Variants of a minibinder against Klebsiella pneumoniae CbiG

The target is the cobalamin biosynthesis protein CbiG from Klebsiella pneumoniae, possibly a single domain of it.

Target sequence: MVAGIGCRRDTPCALLSTLLDRQLAAQRLDPLALKAIGSVSLKANEPGLRQLAHRCRVPFETFSAEALREHEHRFPASSFVRETVGVGSVSGPVAWLLSQGNLSGETLREQGVTITLGVTH

Starting binder: GYDEAEAFIRKNFPGVLDMLPPEIADLLIETMGERMKKARENPNDPKVQEEYRKSLKKMRKHYEKYKKEYEEAMKRGDESFPYN

Predicted complex (target, then binder):
């Protein structure tokens, strides 16, 4: 399993962990099956995401806005942000890249956090 | 940094941060902050300055369109906006 995550600046690791565990449990997935988490490159130094990856013992991968843009058409996105920032969504395109297009379940959107799961072999 | 970019957006694009999902508003603030930092650090580079100016002009155009779309969605009770 892989997870693409979007969040606000200074989102606590505890919140990220709680929401990720909830989504894995909702899909009846073992947390130990998690292989990577990722986000957009602007979040490379986001402490909560780095702490989450360390806690889960998985790599934290980031992708450029340009890389995410290539897959954005598959996901709901704000046209304003897409046209002004170059990326309209984060969690979906990141999960797509990490899983090579094998998404699992719905995107969680809660408390300023988005999480999309993908399946790896 | 982040606080300067947030203040700039609230002053120049009123209401937009409250019309967006919180995680997307944060992404906009962080992106604006990086653009402002790049422009500040390269005051004599005409390509950097032109890129910054064009990005603000593009943001203005899309802000006006988005504000209208948001207001129309609220009038019709469209709870799925802006995710659709």
């Amino acid at each position: 399993m892989v997870a693409g995550i979007g969040c606000r600046r200074d989102t606590p690791c505890a919140l990220l962990s709680t929401l990720l565990d909830r989504q894995l449990a909702a899909q009846r997935l073992d947390p130990l099956a998690l292989k990577a988490i990722g986000s957009v490159s602007l979040k490379a130094n986001e402490p909560g995401l780095r702490q989450l990856a360390h806690r889960c013992r998985v790599p934290f991968e980031t992708f450029s806005a340009e890389a995410l843009r290539e897959h954005e058409h598959r996901f709901p996105a704000s046209s304003f942000v897409r046209e002004t920032v170059g990326v309209g969504s984060v969690s979906g395109p990141v999960a797509w890249l990490l899983s090579q297009g094998n998404l699992s379940g719905e995107t969680l959107r809660e408390q300023g956090v988005t999480i999309t799961l993908g399946v790896t072999h | 940094g982040y606080d300067e970019a947030e203040a700039f957006i609230r002053k120049n694009f009123p209401g937009v941060l409250d019309m967006l999902p919180p995680e997307i508003a944060d992404l906009l603030i962080e992106t604006m902050g990086e653009r402002m930092k790049k422009a500040r650090e390269n005051p004599n580079d005409p390509k950097v300055q032109e890129e910054y100016r064009k990005s603000l002009k593009k943001m203005r155009k899309h802000y006006e369109k988005y504000k209208k779309e948001y207001e129309e969605a609220m009038k019709r009770g469209d709870e799925s906006f802006p995710y659709n």

All structures and binding outcomes here are computed, and none has been measured.

1. p.Thr31Trp + p.Arg35Val, both in helix 2, ranks about the same as the starting design, which remains the reference. Trp31 keeps threonine's contact with target Val85 and also reaches Thr84. Val35 cannot make arginine's hydrogen bond to the target Thr84 backbone. The extra packing may offset that loss, or neither may matter much.

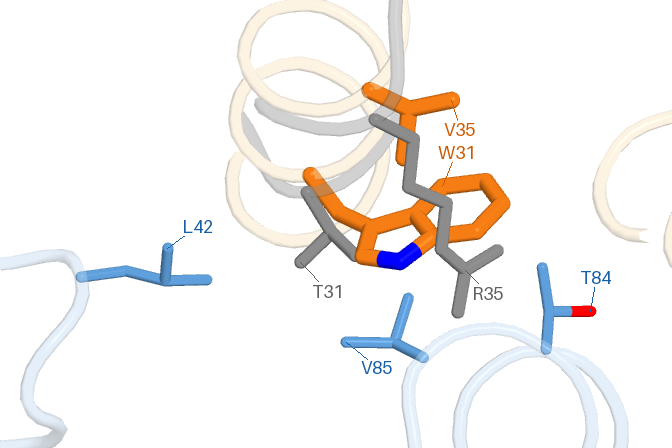
p.Thr31Trp + p.Arg35Val beside target Leu42, Thr84 and Val85, with old side chains gray, new ones orange and target residues blue. The close-ups each come from a single predicted structure, whose polar contacts are dashed; the text follows the consensus of the predictions, so the two can differ.

2. With p.Thr31Ile + p.His62Asn, the ranking is essentially unchanged, and the reference stays. Ile31 adds target Leu42 to its Val85 contact. In helix 3, His62 lies against target Phe80, Glu83 and Thr84, whereas the smaller Asn62 touches Phe80 and hydrogen bonds to Thr84.

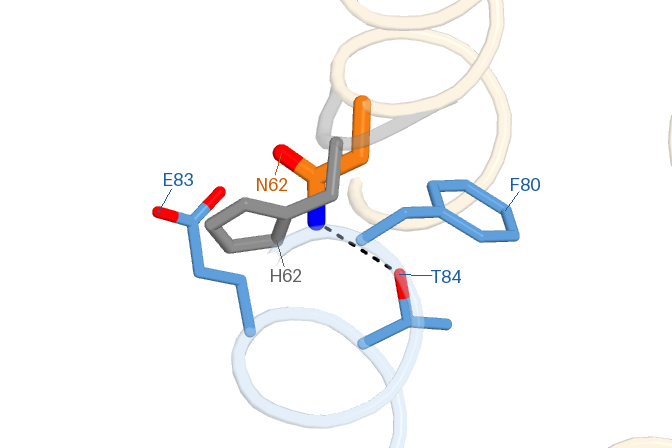
p.His62Asn with target Phe80, Glu83 and Thr84.

3. p.Glu23Asp is more likely to bind, by the model, and becomes the reference. Near the start of helix 2, Glu23 rests against target Cys7, Gly112 and Thr114. Asp23 sits against target Gly6 and Cys7 and forms a hydrogen bond to Thr114. Since the charge is the same, the benefit probably comes from a shorter side chain placing its carboxylate where it can accept that bond.

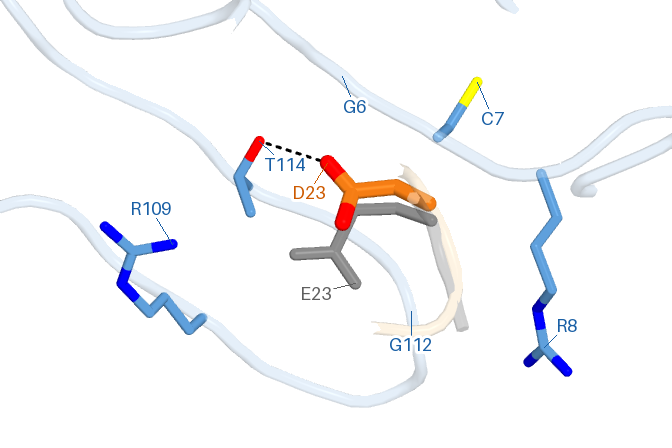
p.Glu23Asp among target Gly6, Cys7, Arg8, Gly112 and Thr114.

4. p.Glu69Gln makes no real difference to the ranking and is not kept. Either side chain at this helix 3 position only grazes target Ser79, so the charge probably has little to act on.

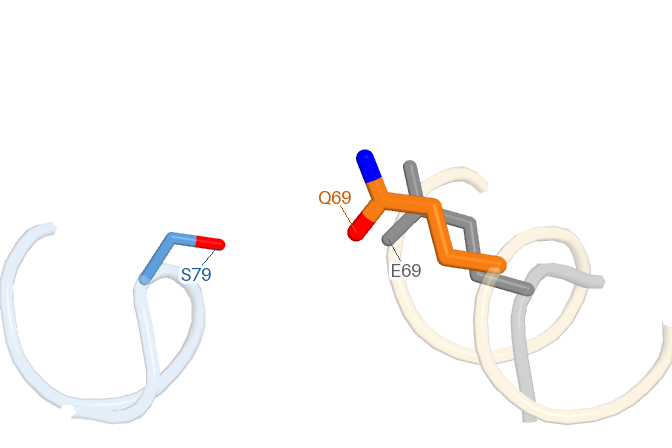
p.Glu69Gln near target Ser79.

5. p.Asp26Tyr + p.Arg35Tyr ranks far worse and is dropped. In helix 2 of the reference, Asp26 touches target Arg8 and Arg9, hydrogen bonds to the Arg9 backbone and forms a salt bridge with Lys43, while Arg35 bonds to the target Thr84 backbone. The variant has no reliably predicted placement. Losing an acid amid basic target residues is a plausible cause, though the two changes cannot be separated.

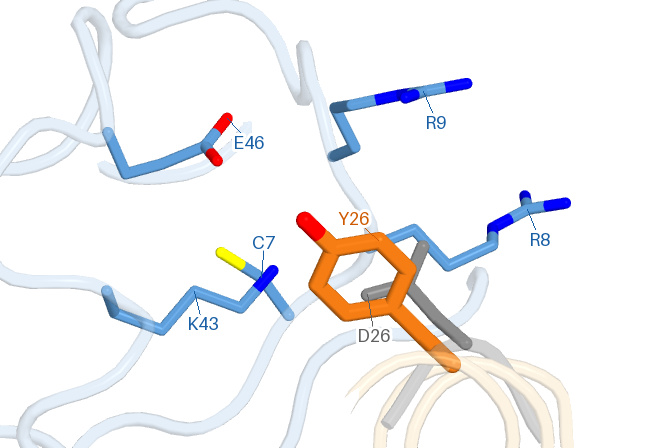
p.Asp26Tyr with target Arg8, Arg9, Lys43 and Glu46.

6. By the model, p.Asp23Leu is far less likely to bind, so Asp23 stays. Leucine has a similar branched shape but cannot accept aspartate's hydrogen bond from target Thr114, and the model no longer settles on a bound arrangement. This single change suggests that the site beside target Gly6 and Cys7 needs a polar group.

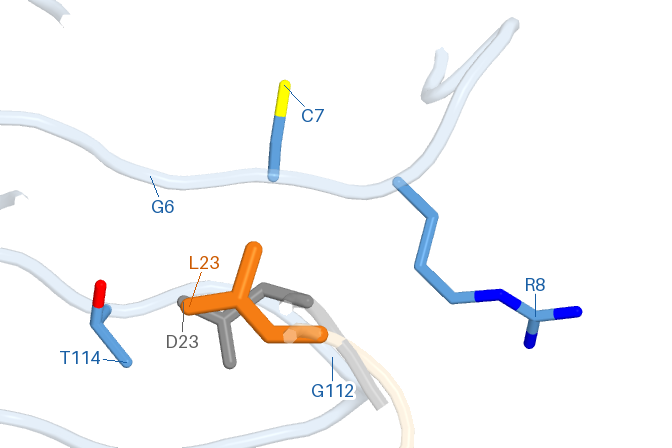
p.Asp23Leu among target Gly6, Cys7, Arg8, Gly112 and Thr114.

7. p.Arg35Lys ranks level with the reference and is not adopted. Lysine retains both the positive charge and the hydrogen bond to the target Thr84 backbone, so arginine's guanidinium group appears unnecessary here.

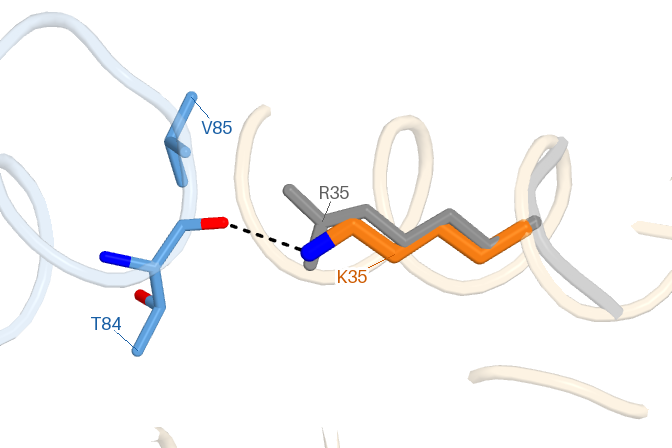
p.Arg35Lys beside target Thr84 and Val85.

8. For p.Asp26Arg + p.Leu27Pro, the ranking is worse, and the reference holds. The binder docks differently. Arg26 has no stable target partner in place of aspartate's contacts with Arg8, Arg9 and Lys43, and Pro27 meets target Val85 where leucine meets Leu42. Charge repulsion could be responsible, as could proline's disruption of backbone hydrogen bonding in helix 2.

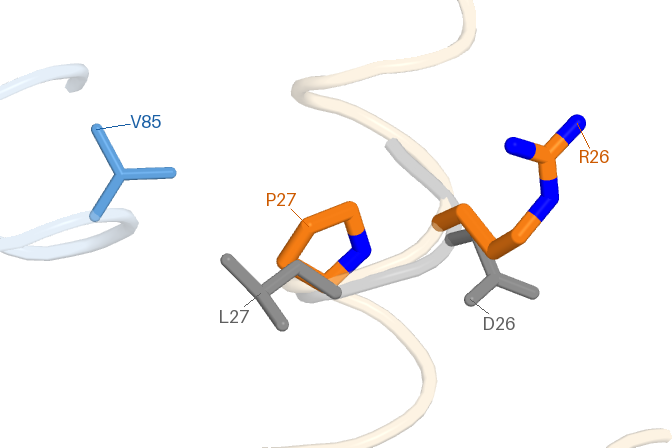
p.Asp26Arg + p.Leu27Pro with target Val85, the old binder overlaid on the new pose.

9. p.Pro22Asp + p.Ile24Tyr, early in helix 2, ranks worse and is discarded. Asp22 keeps proline's contacts with target Arg8 and Gly112 and adds a salt bridge to Arg8. Tyr24 keeps target Val81 and adds Ser78. However, binder Asp23, Asp26 and Leu27 lose their packing against target Gly6, Arg9 and Leu42, respectively. The local gains may come at the cost of how the helix sits.

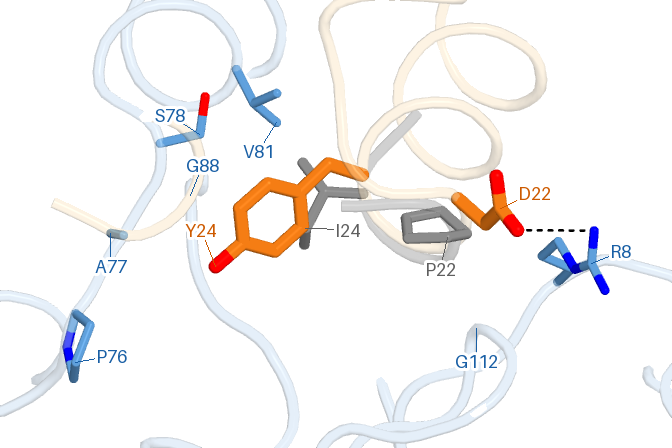
p.Pro22Asp + p.Ile24Tyr with target Arg8, Ser78, Val81 and Gly112.

10. p.Tyr2Glu + p.Arg35Ser leaves the ranking about where it is, and neither change is kept. In helix 1, Tyr2 leans on target Arg9, whereas Glu2 merely brushes Leu42. Ser35 gives up the bond to target Thr84. Binder Asp23 also loses its bond to target Thr114 but gains contact with Val90, and binder Ile24 reaches target Gly88 and Ser89, which may compensate.

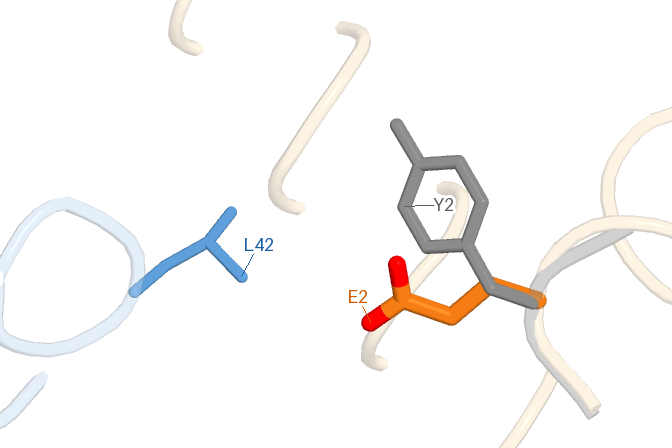
p.Tyr2Glu near target Leu42, the old binder overlaid on the new pose.

11. p.Ile24Glu + p.His62Tyr ranks better, and both changes enter the reference. Ile24 offers only a nonpolar contact with target Val81. Glu24 lies against the target loop at Ala77 and Ser78, hydrogen bonding to both the backbone and side chain of the serine. Tyr62 covers the same target residues as histidine: Phe80, Glu83 and Thr84. The new bonds are an appealing explanation, but neither change is tested alone.

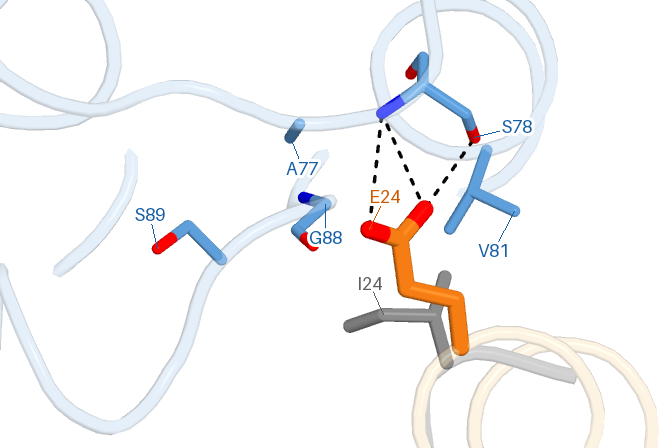
p.Ile24Glu with target Ala77, Ser78, Val81, Gly88 and Ser89.

12. p.Lys58Glu is far less likely to bind, by the model, and Lys58 is retained. From helix 3, lysine hydrogen bonds to the backbone of target Glu83, while Glu58 only skims Thr84. The change removes a hydrogen bond donor and brings negative charge near an acidic target residue, which probably accounts for the drop.

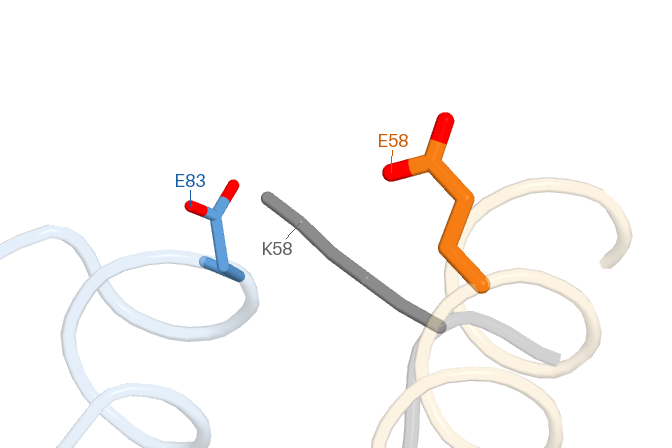
p.Lys58Glu beside target Glu83.

13. With p.Leu28Tyr + p.Tyr62Phe, the design ranks far worse and is set aside. Position 28 in helix 2 still contacts target Phe80 and Val85, and position 62 still contacts target Phe80, Glu83 and Thr84. Binder Leu27 and Glu34 lose touch with target Val85 and Leu42, respectively. Crowding by Tyr28 or loss of the hydroxyl at 62 could contribute, but the contacts do not explain so large a fall.

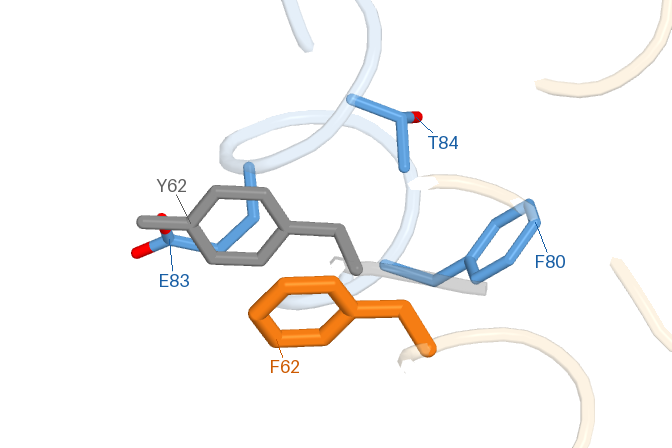
p.Tyr62Phe against target Phe80, Glu83 and Thr84.

14. p.Leu28Met + p.Lys58Arg ranks worse, so the reference stands. Met28 contacts target Phe80 and Val85 as leucine does. Arg58 keeps the backbone bond to target Glu83 and adds a salt bridge with it. As in variant 13, binder Leu27 and Glu34 part from target Val85 and Leu42. Both variants replace Leu28, hinting that its shape matters, though neither isolates it.

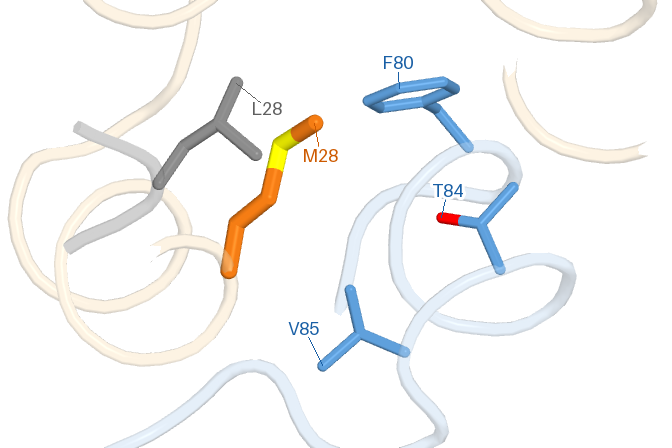
p.Leu28Met with target Phe80, Thr84 and Val85.

15. The model rates p.Met59Ile less likely to bind, and it is rejected. In helix 3, Met59 rests on target Thr84, whereas Ile59 meets Phe80 and the binder shifts. Binder Val16 loses target Phe80, and binder Glu24 loses its bond to the target Ser78 backbone. A flexible, unbranched side chain may fit here better than one branched close to the backbone.

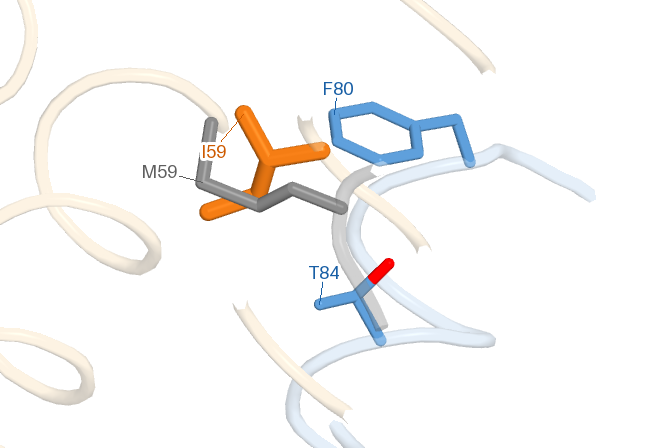
p.Met59Ile beside target Phe80 and Thr84.

16. p.Asp26Glu + p.Arg35Lys ranks worse and is not carried forward. Glu26 keeps the salt bridge with target Lys43 and touches Leu42, but loses aspartate's Arg8 contact and Arg9 backbone bond. Lys35 makes no lasting target contact this time. Because Lys35 alone is neutral in variant 7, on an earlier reference, the longer acid at 26 is the likelier cause.

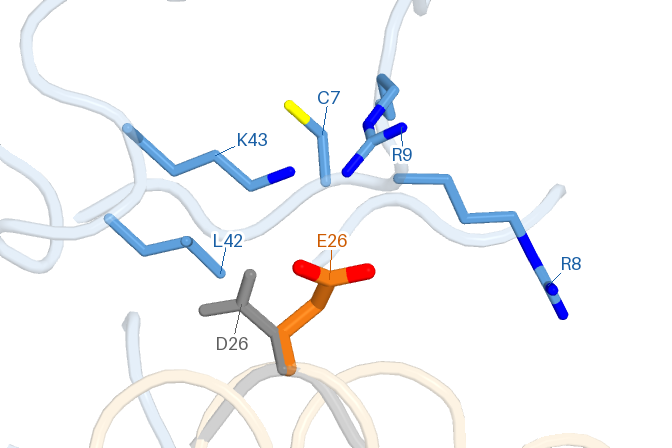
p.Asp26Glu with target Arg8, Arg9, Leu42 and Lys43, the old binder overlaid on the new pose.

17. p.Glu30Thr + p.Arg35His, both in helix 2, ranks worse, leaving the reference in place. Thr30 touches target Leu42 and removes glutamate's like-charge approach to Glu46, but also its salt bridge with Lys43. His35 does not keep the bond to target Thr84. Variants 1 and 10 tolerate losing that bond, so position 30 is the stronger suspect.

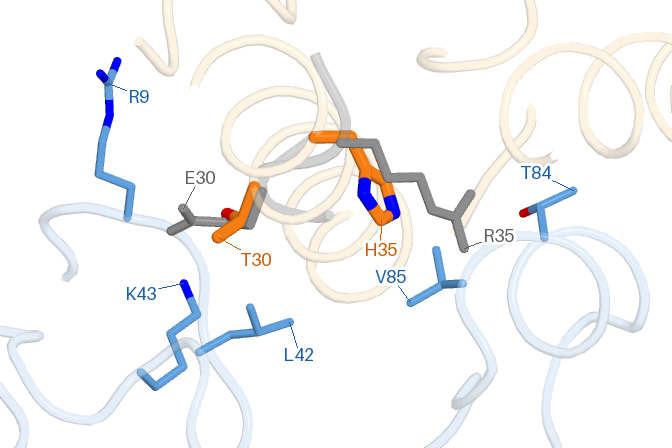
p.Glu30Thr + p.Arg35His with target Leu42, Lys43, Thr84 and Val85.

18. p.Leu27Arg + p.Glu34Arg is more likely to bind, by the model, and becomes the reference. Leu27 contacts target Val85 and Val87. Arg27 stretches along the target loop from Val87 to Val90 and hydrogen bonds to the backbones of Ala65 and Ser89, a role suited to a long side chain tipped with donors. Further along helix 2, Arg34 gives up glutamate's contact with target Leu42 and sits near the similarly charged Arg69. Arg27 therefore looks the likelier source of the gain, though it is not tested alone. Binder Asp26 loses its hold on target Arg8 and Arg9, while binder Glu6 gains a salt bridge with that Arg9.

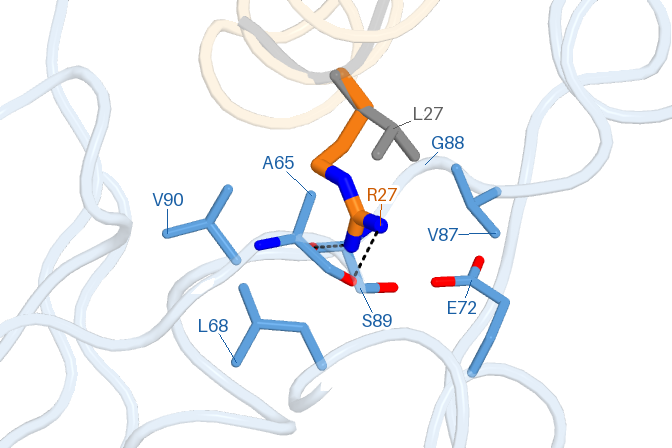
p.Leu27Arg with target Ala65 and Val87 to Val90, the old binder overlaid on the new pose.

19. p.Asp23Ala + p.Ala25Ile ranks far worse and is dropped. In this reference, Asp23 hydrogen bonds to the backbones of target Val90 and Ser91 and to the side chains of Ser91 and Thr114. Its helix 2 neighbor Ala25 hardly reaches target Arg8. The variant yields no dependable complex. Alanine cannot make aspartate's side-chain bonds, a likely cause given variant 6, although the bulk of Ile25 may contribute.

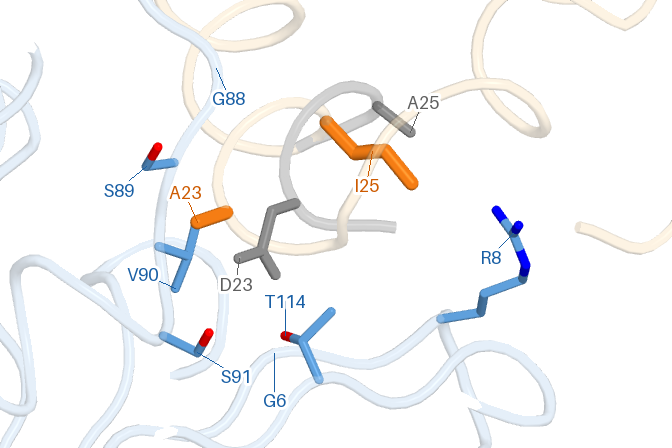
p.Asp23Ala + p.Ala25Ile with target Arg8, Val90, Ser91 and Thr114, the variant overlaid on the earlier design's pose.

The best design overall is variant 18, which carries p.Glu23Asp + p.Ile24Glu + p.Leu27Arg + p.Glu34Arg + p.His62Tyr. It ranks far better than the start, and its interface is predicted with confidence.

Final binder: GYDEAEAFIRKNFPGVLDMLPPDEADRLIETMGRRMKKARENPNDPKVQEEYRKSLKKMRKYYEKYKKEYEEAMKRGDESFPYN

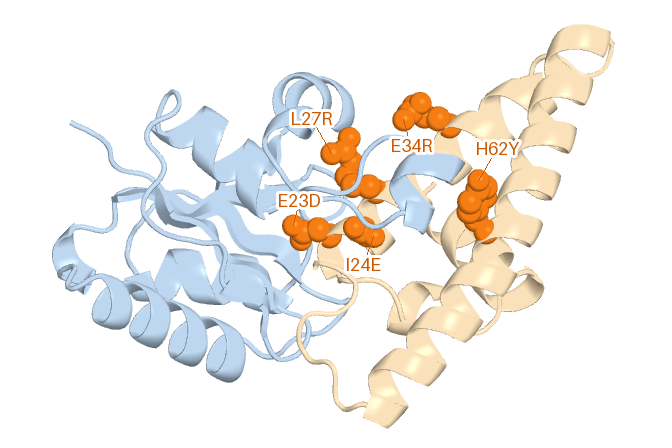
The final complex, with the target pale blue, the binder pale orange and side chains that differ from the start as orange spheres.

The predictions favor a binder whose helix 2 supplies well-placed polar groups. The clearest preference is a short acid at position 23, facing target Val90, Ser91 and Thr114. The best design also places Glu24 at target Ser78 and Arg27 against the target Ala65 and Ser89 backbones, although each arrives with a second change. Aspartate at 26, paired with target Lys43, and glutamate at 30 appear worth keeping, again on evidence from paired changes.

Around target Phe80, Val81, Thr84 and Val85, the predictions favor nonpolar and aromatic packing from binder Val16, Leu20, Leu28, Met59, Tyr62 and Tyr66, with Lys58 donating a hydrogen bond to the target Glu83 backbone. Binder positions 2, 31, 35 and 69 appear more forgiving. The changes to avoid, by the model, are a nonpolar residue at 23, an acid at 58, isoleucine at 59 and, less certainly, replacement of Asp26 or Leu28. An added salt bridge does not by itself ensure a better ranking, and the fit of the neighboring residues seems to matter at least as much.